Designing an antibody against a NarL/FixJ family response regulator

An arginine on one of the target's helices stood out at this site, with both antibody chains gathered around its positively charged side chain. The target was a DNA-binding NarL/FixJ family response regulator from Methylobacterium brachiatum, possibly a single domain of it, and the binder was an antibody Fv. All structures and effects on binding described here were computed, and none was measured.

Target sequence: MMGPATTGVPNLTAVEVAVLRRAVGGLAEKEIATELGLCRQSVGRHLRRIRNKAGITTLQSRRPLVLLARRLGLEPT

Starting antibody: VH: QVQLQESGPGLVKPSETLSLTCTVSGGSIRNRFDPWTWIRQSPGKGLEWIGHIRYNGNTNYNPSLKSRLTISIDTSKTQFSLKLSSVTAADTAIYYCVRVNEGSLLDIWGQGTMVTVSS VL: DIQMTQSPSSLSASVGDRVTITCQASQDVNDDLNWYQQKPGKAPKLLIYDASTLQTGVPSRFSGSGSGTDFTFTISSLQPEDIATYFCQHDWIFPLAFGGGTKVEIK

Here is the predicted structure of the unmutated complex.
Amino acid sequence: MMGPATTGVPNLTAVEVAVLRRAVGGLAEKEIATELGLCRQSVGRHLRRIRNKAGITTLQSRRPLVLLARRLGLEPT
Amino acid sequence: QVQLQESGPGLVKPSETLSLTCTVSGGSIRNRFDPWTWIRQSPGKGLEWIGHIRYNGNTNYNPSLKSRLTISIDTSKTQFSLKLSSVTAADTAIYYCVRVNEGSLLDIWGQGTMVTVSS
Amino acid sequence: DIQMTQSPSSLSASVGDRVTITCQASQDVNDDLNWYQQKPGKAPKLLIYDASTLQTGVPSRFSGSGSGTDFTFTISSLQPEDIATYFCQHDWIFPLAFGGGTKVEIK
Repeated sequence: MMGPATTGVPNLTAVEVAVLRRAVGGLAEKEIATELGLCRQSVGRHLRRIRNKAGITTLQSRRPLVLLARRLGLEPT
Repeated sequence: QVQLQESGPGLVKPSETLSLTCTVSGGSIRNRFDPWTWIRQSPGKGLEWIGHIRYNGNTNYNPSLKSRLTISIDTSKTQFSLKLSSVTAADTAIYYCVRVNEGSLLDIWGQGTMVTVSS
Repeated sequence: DIQMTQSPSSLSASVGDRVTITCQASQDVNDDLNWYQQKPGKAPKLLIYDASTLQTGVPSRFSGSGSGTDFTFTISSLQPEDIATYFCQHDWIFPLAFGGGTKVEIK
């Protein structure tokens, strides 16, 4: 039985983790799409889901994603 | 009180390899998140990001230099280095090593070292 | 790759003047735009990050604004110690890139 997912740390899917690590590593959405075998629009949707799950609503900068990855222990790729 | 210091030859002949070392003091080089960066500055091109290396050895290189460029890290000596092969006069510049903070801020710079490529 | 176009390349102003520098990115960089000050013989120093956030210890006369492709850096009241070259830089995607710089001098 899984407990609630509301501990203040977002639960990212495996694809979201893969996308996040590359985005914070500085790859453009097109490059991420190529590496993961996704279309560019799908990468954009995953990034929006990541931001929503993390409560990132006010700034569009990359730095909130960098801090999220660090909090989750996810090294950039 | 992290400090960075560039070292290496100030004069390099054309077609040879430029080799620089950055020594990190007053802090750890073992940050697994933030990369260690090389940037150069010349009168013709201004400030140019060369590339960076993370503690785990992962690198990203400026595409303009990638075919001639190697950045490496030696955690036992708290150093990271730059090798640029087949240099020309266009590679004459001041070379800076730079600490990145929080994934994108170039907040601590070495003092810079002048490298002249002269035939 | 993203090019940063900075203007003007140089300017002269009097102490107390308002100074404005602009920076244009060839592609949308959201808020991932930084400003640096470089004094002669010194490494650049970060002043502003994320378009408008002042680095710790930077005087409040410095400010930045903009988002997307068009950015502005302002010194509200120029001081003698502000003689320097100023650079914008995006950190949205690799390769990172800098503007060509603006040399600020006192009349």

Residues were numbered sequentially along each chain, without an antibody numbering scheme. That arginine, target Arg63, formed salt bridges with light-chain Asp50 and Asp91 and met heavy-chain Ser104 and Leu105. Elsewhere, the heavy chain covered target Arg70, Gly73, Glu75 and Pro76, while the light chain reached target Gly25, Gly26, Ala28 and Gln60 through Arg62. Each variant was compared with the working design, the best one up to that point.

The first variant made four light-chain mutations: aspartate 32 to asparagine, aspartate 91 to glutamate, tryptophan 92 to asparagine and phenylalanine 94 to tryptophan. It scored above the start and became the working design. Asn32 kept the hydrogen bond to the backbone of target Arg62, and Glu91 kept the salt bridge to target Arg63. Asn92 only grazed Arg62, however, and Trp94 lay against target Gly25 and Gly26 without the earlier backbone hydrogen bond. New hydrogen bonds from light-chain Asn30 and Asp31 to target Gln60 and Ser61 may have compensated, but no single mutation could be credited.

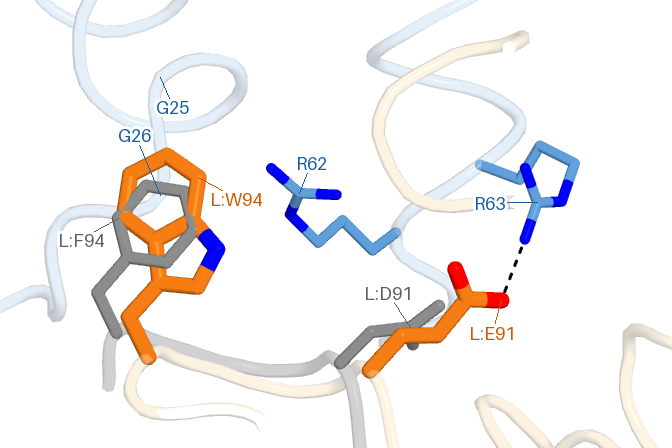
Light-chain phenylalanine 94 to tryptophan and aspartate 91 to glutamate near target Gly25, Gly26, Arg62 and Arg63, with old side chains gray, new ones orange and target residues blue. Dashes in these pictures mark polar contacts in a single prediction; a bond that most other predictions lack is treated as absent in the text.

Heavy-chain phenylalanine 33 to serine brought a large predicted loss. The ring, in CDR-H1, had rested against target Arg70, Gly73 and Glu75, and without it no reliable complex emerged. Serine was probably too small to cover the exposed glycine backbone and the neighbouring side-chain stems.

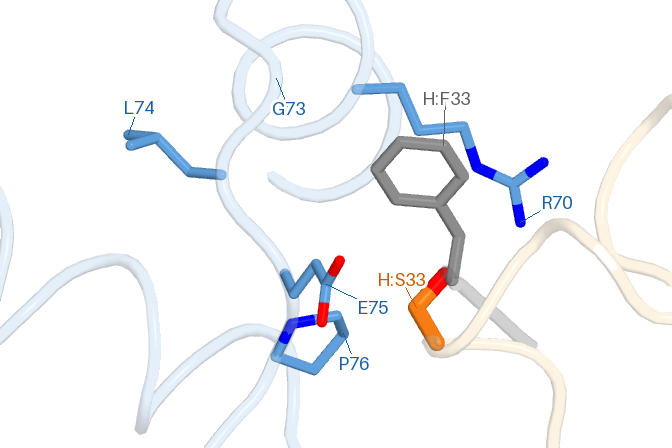
Heavy-chain phenylalanine 33 to serine, overlaid on the earlier pose, near target Arg70, Gly73 and Glu75.

The next variant combined heavy-chain phenylalanine 33 to leucine, glycine 103 to aspartate and leucine 105 to arginine with light-chain aspartate 31 to glutamate. It ranked far lower, and its placement was uncertain. It removed the same ring and put a positive charge where Leu105 had touched target Arg63. Either could have hurt, as could crowding at Gly103 or disturbing Asp31's hydrogen bond to target Ser61.

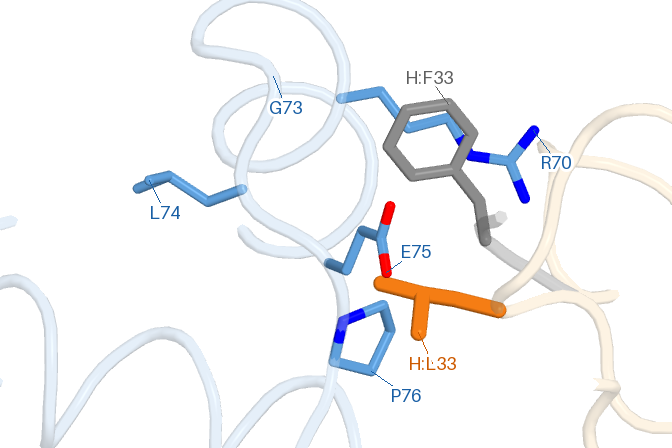
Heavy-chain phenylalanine 33 to leucine, overlaid on the earlier pose, beside target Arg70, Gly73 and Glu75.

Light-chain asparagine 92 to phenylalanine was predicted to be severely damaging. Asn92, in CDR-L3, had made only slight contact with target Arg62, yet the variant could not be positioned with confidence. The starting design had accommodated tryptophan here, so bulk alone was no explanation, and the contacts offered no other.

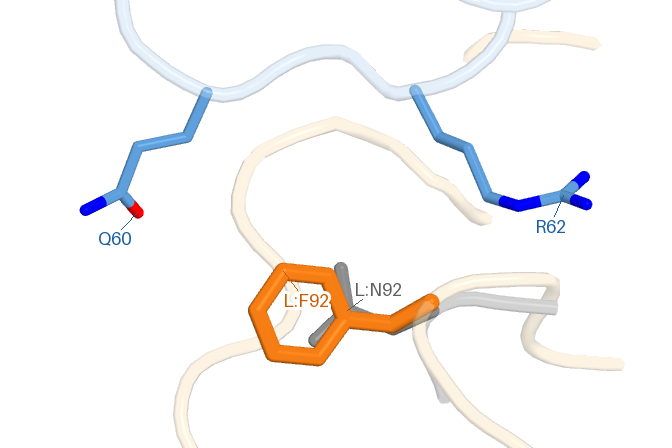
Light-chain asparagine 92 to phenylalanine near target Gln60 and Arg62.

With heavy-chain arginine 32 to tyrosine, the design came out far behind in the prediction. Arg32 had formed a salt bridge with target Glu75 and a hydrogen bond to the backbone of target Gly73. Tyrosine lacked both the charge and the flexible reach, which plausibly explained why no dependable pose remained.

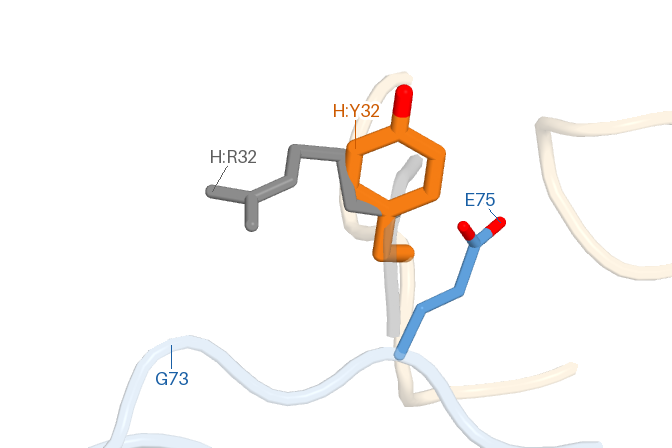
Heavy-chain arginine 32 to tyrosine beside target Gly73 and Glu75.

Heavy-chain aspartate 34 to glutamine, arginine 54 to serine and asparagine 101 to glutamate were tried with light-chain glutamate 91 to tryptophan. The variant scored far below the working design and had no trustworthy pose. Asp34 had paired with target Arg70 and Glu91 with target Arg63, so acidic partners vanished on both sides of the site. The residue touching target Pro76, Arg54, also shrank, leaving the cause unresolved.

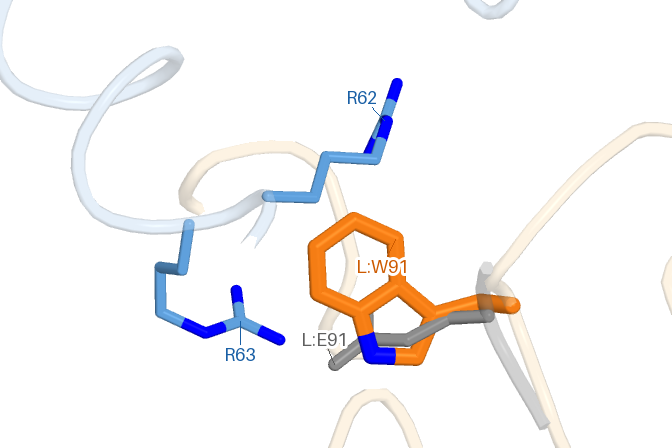
Light-chain glutamate 91 to tryptophan, overlaid on the earlier pose, near target Arg62 and Arg63.

Pairing heavy-chain leucine 105 to phenylalanine with light-chain asparagine 92 to phenylalanine gave a large predicted loss and an uncertain complex. Leu105 had lain against target Arg63, but since Phe92 had been so costly alone, this said little about a ring at position 105.

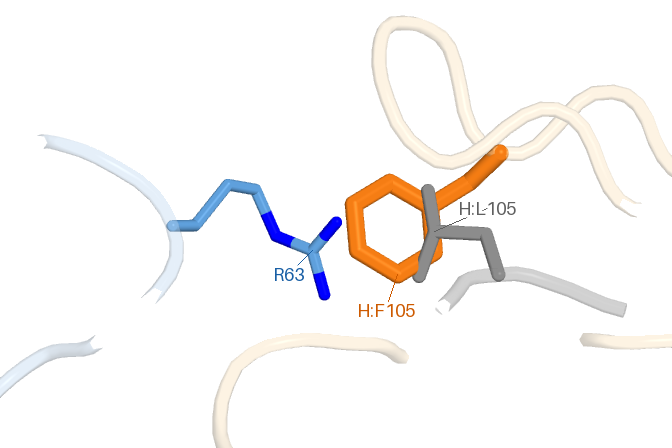
Heavy-chain leucine 105 to phenylalanine, overlaid on the earlier pose, beside target Arg63.

Light-chain tryptophan 94 to lysine was predicted to be advantageous and was carried forward. Lys94 gave up the ring's contact with target Gly25 but restored the backbone-to-backbone hydrogen bond with target Gly26. A slimmer side chain may have let the loops meet more closely, outweighing the like charge of nearby target Arg62. Farther away, heavy-chain Tyr55 gained contact with target Glu75, while heavy-chain Ser104 lost its hydrogen bond to target Arg63.

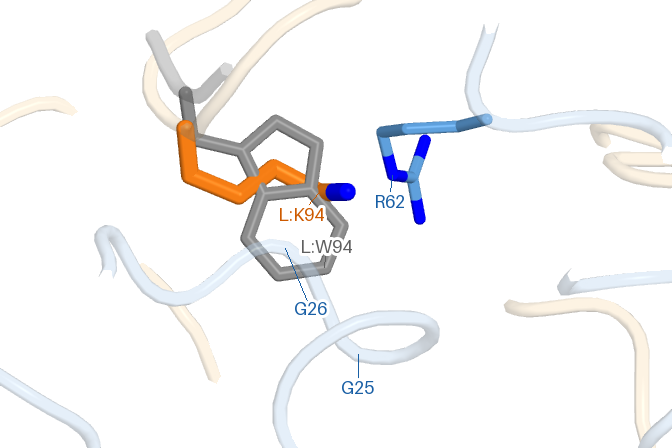
Light-chain tryptophan 94 to lysine near target Gly25, Gly26 and Arg62.

Heavy-chain asparagine 101 to tryptophan and glutamate 102 to tyrosine came with light-chain aspartate 31 to histidine and asparagine 32 to serine. Together they ranked far lower, with no credible pose. Glu102 had bonded through its backbone to target Arg63, while Asp31 and Asn32 had lined target Gln60 through Arg62. Large rings may have distorted CDR-H3, or the CDR-L1 mutations may have loosened that lining.

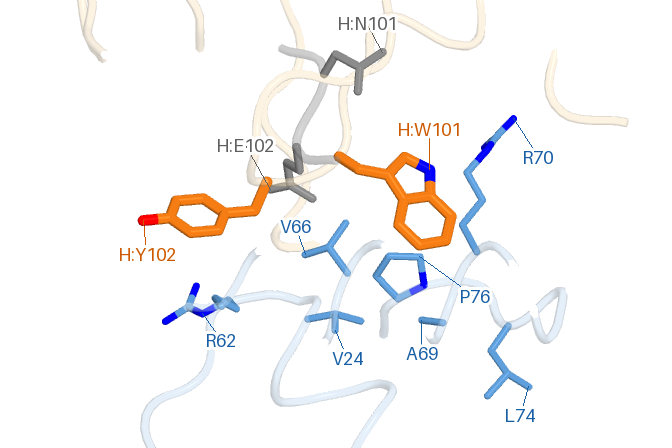
Heavy-chain glutamate 102 to tyrosine and asparagine 101 to tryptophan near target Arg62, Val66 and Arg70.

A variant with heavy-chain arginine 54 to glutamine and light-chain asparagine 92 to aspartate fell far behind in the prediction. Arg54 had touched target Pro76, and Asn92 had brushed target Arg62. An acid near that arginine might have seemed attractive, but the complex became uncertain, and the contacts did not reveal why.

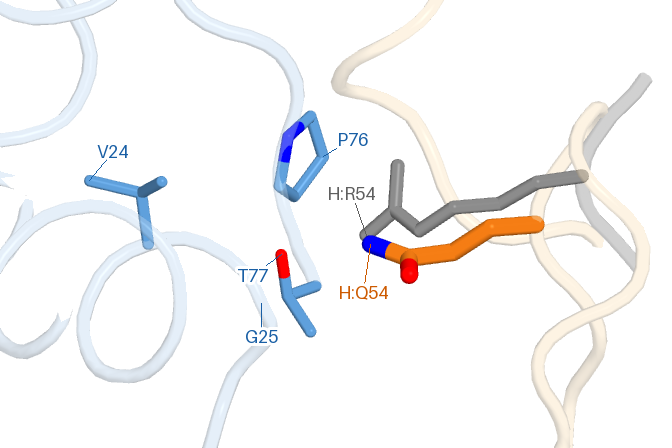
Heavy-chain arginine 54 to glutamine near target Gly25 and Pro76.

Heavy-chain phenylalanine 33 to leucine, arginine 54 to glycine and glycine 103 to serine, together with light-chain aspartate 50 to glycine, were predicted to be highly damaging. No reliable pose was found. The variant stripped away side chains that had met target Arg70 and Pro76, along with Asp50's salt bridge to target Arg63, so several explanations were possible.

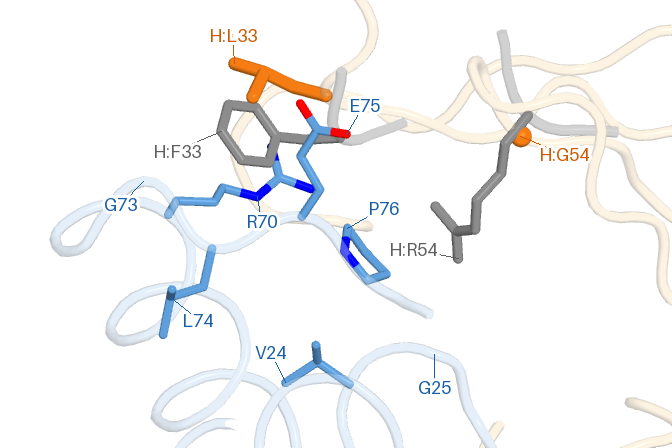
Heavy-chain phenylalanine 33 to leucine and arginine 54 to glycine, overlaid on the earlier pose, near target Arg70, Glu75 and Pro76.

Four light-chain mutations followed: aspartate 31 to methionine, asparagine 34 to methionine, tyrosine 49 to arginine and isoleucine 93 to glutamate. They gave a predicted gain, and all entered the working design. Met31 exchanged contact with target Ser61 for Leu59 and made a backbone-to-backbone hydrogen bond with target Gln60. Met34 remained marginal, and Glu93 touched target Ala28 as isoleucine had. Framework Arg49 replaced a ring's contact with target Arg63 by a nearby like charge, so the gain may have come despite it. Meanwhile, heavy-chain Ser104 regained its bond to Arg63 and light-chain Glu91 added a salt bridge to target Arg62, though heavy-chain Tyr55 left target Glu75.

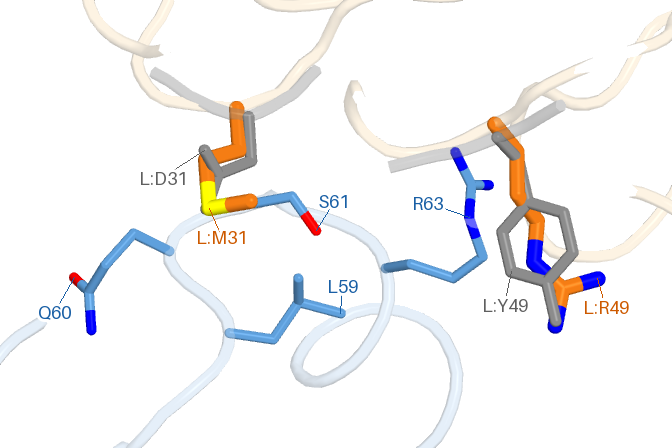
Light-chain aspartate 31 to methionine and tyrosine 49 to arginine near target Leu59, Gln60, Ser61 and Arg63.

Light-chain glutamate 91 to aspartate and lysine 94 to leucine came out ahead in the prediction, and both were kept. Asp91, the original residue, retained the salt bridge to target Arg63 but gave up glutamate's bonds to target Arg62. Leu94 lost lysine's hydrogen bond to target Gly25 while preserving the backbone bond to Gly26. Heavy-chain Tyr55 and Ser104 gained hydrogen bonds to target Glu75 and Arg62, respectively. Removing a positive charge from this arginine-rich site may have helped, though the mutations were not separated.

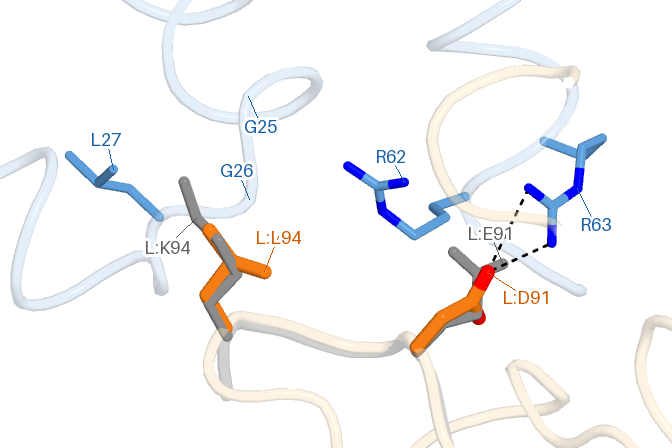
Light-chain lysine 94 to leucine and glutamate 91 to aspartate near target Gly25, Gly26, Arg62 and Arg63.

Light-chain aspartate 50 to isoleucine scored far below the working design. Asp50, in CDR-L2, had touched target Ser61 and formed a salt bridge with target Arg63. Isoleucine could not balance that charge, a likely reason why the antibody no longer settled into a clear pose.

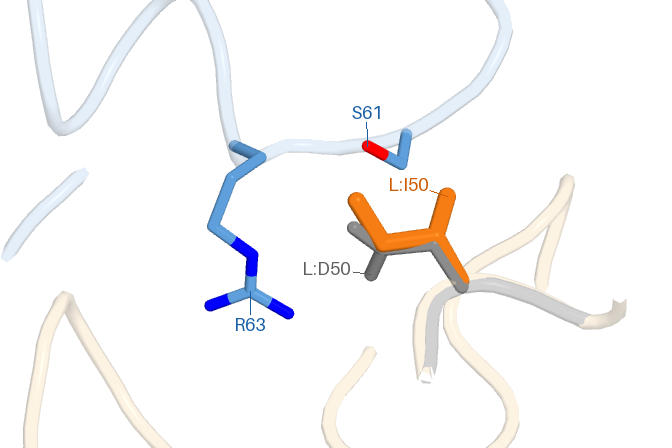
Light-chain aspartate 50 to isoleucine, overlaid on the earlier pose, near target Ser61 and Arg63.

Heavy-chain arginine 32 to lysine, glycine 103 to phenylalanine and leucine 105 to methionine were combined with light-chain leucine 94 to tyrosine. The predicted loss was large and the pose unreliable. Lysine kept the charge but perhaps could not span target Gly73 and Glu75 as arginine had. Equally, a ring may not have fitted where Gly103 had skimmed target Val66 and Arg70. The mutations facing target Arg63 and Gly26 could not be judged separately.

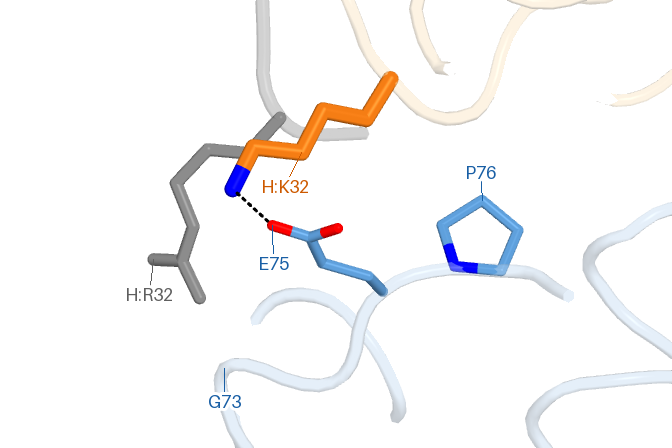
Heavy-chain arginine 32 to lysine near target Gly73, Glu75 and Pro76.

Heavy-chain phenylalanine 33 to glutamate with arginine 54 to leucine ranked far lower, leaving the complex poorly defined. Glutamate might have paired with target Arg70, but it removed the flat ring and brought a like charge toward target Glu75. Replacing Arg54 beside target Pro76 may also have contributed.

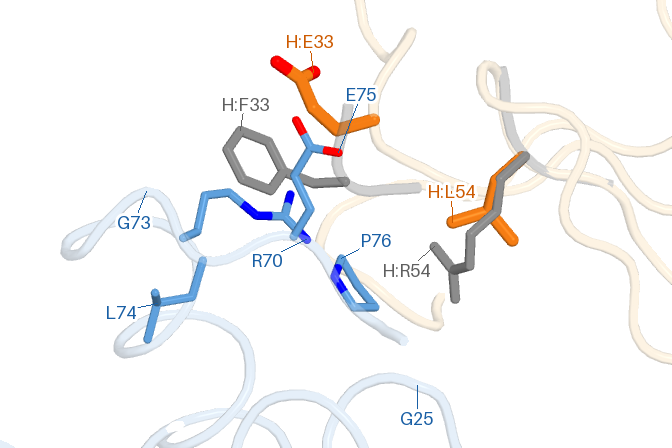
Heavy-chain phenylalanine 33 to glutamate and arginine 54 to leucine, overlaid on the earlier pose, near target Arg70, Glu75 and Pro76.

Heavy-chain asparagine 101 to aspartate with light-chain aspartate 91 to tyrosine came out behind in the prediction. Asp101 turned a glancing contact with target Arg70 into a salt bridge, while Tyr91 lay against target Arg62 and bonded to it through the backbone. However, position 91 lost its salt bridge to target Arg63, and heavy-chain Arg32, Tyr55 and Glu102 lost hydrogen bonds. The new contacts apparently did not make up for these losses.

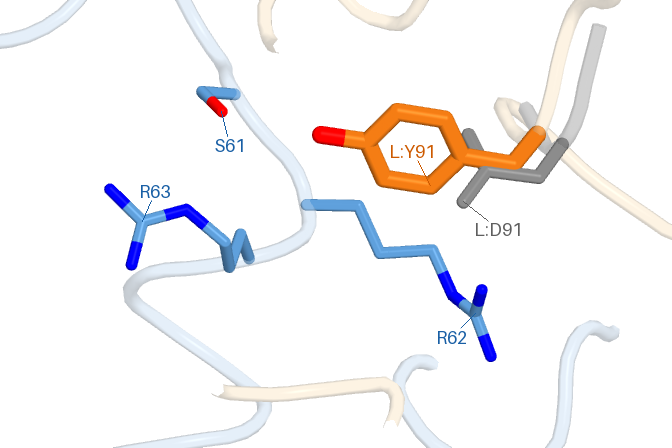
Light-chain aspartate 91 to tyrosine near target Ser61, Arg62 and Arg63.

The best design overall was therefore the one reached with light-chain glutamate 91 to aspartate and lysine 94 to leucine. It ranked far higher than the start and had a confidently predicted interface. Its heavy chain was unchanged, and its light chain carried Met31, Asn32, Met34, Arg49, Asn92, Glu93 and Leu94.

Final antibody: VH: QVQLQESGPGLVKPSETLSLTCTVSGGSIRNRFDPWTWIRQSPGKGLEWIGHIRYNGNTNYNPSLKSRLTISIDTSKTQFSLKLSSVTAADTAIYYCVRVNEGSLLDIWGQGTMVTVSS VL: DIQMTQSPSSLSASVGDRVTITCQASQDVNMNLMWYQQKPGKAPKLLIRDASTLQTGVPSRFSGSGSGTDFTFTISSLQPEDIATYFCQHDNELPLAFGGGTKVEIK

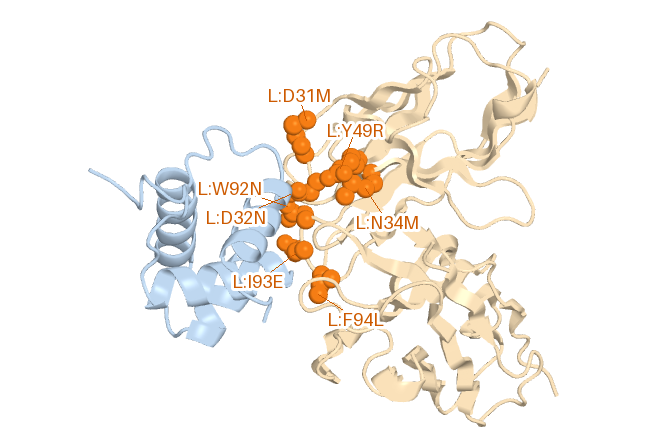
The whole final complex, with the target pale blue, the antibody pale orange and side chains differing from the start as orange spheres.

The predictions favored acidic partners for target Arg63 at light-chain positions 50 and 91, with direct evidence for Asp50, and heavy-chain Ser104 and Leu105 alongside. Around target Arg70, Gly73 and Glu75, they favored the charge and reach of heavy-chain Arg32 and the broad ring of Phe33. Heavy-chain Asp34 paired with target Arg70, Arg54 touched target Pro76 and Gly103 left room by the helix, though none was tested alone. At the other edge, the preferred design made hydrogen bonds to the target backbone at Gly26, Gln60 and Arg62 through light-chain Leu94, Met31 and Asn32, and a slimmer side chain than tryptophan suited position 94. The predictions argued against shrinking heavy-chain Phe33, trading heavy-chain Arg32 for a ring, removing the acids around target Arg63, and placing phenylalanine at light-chain position 92.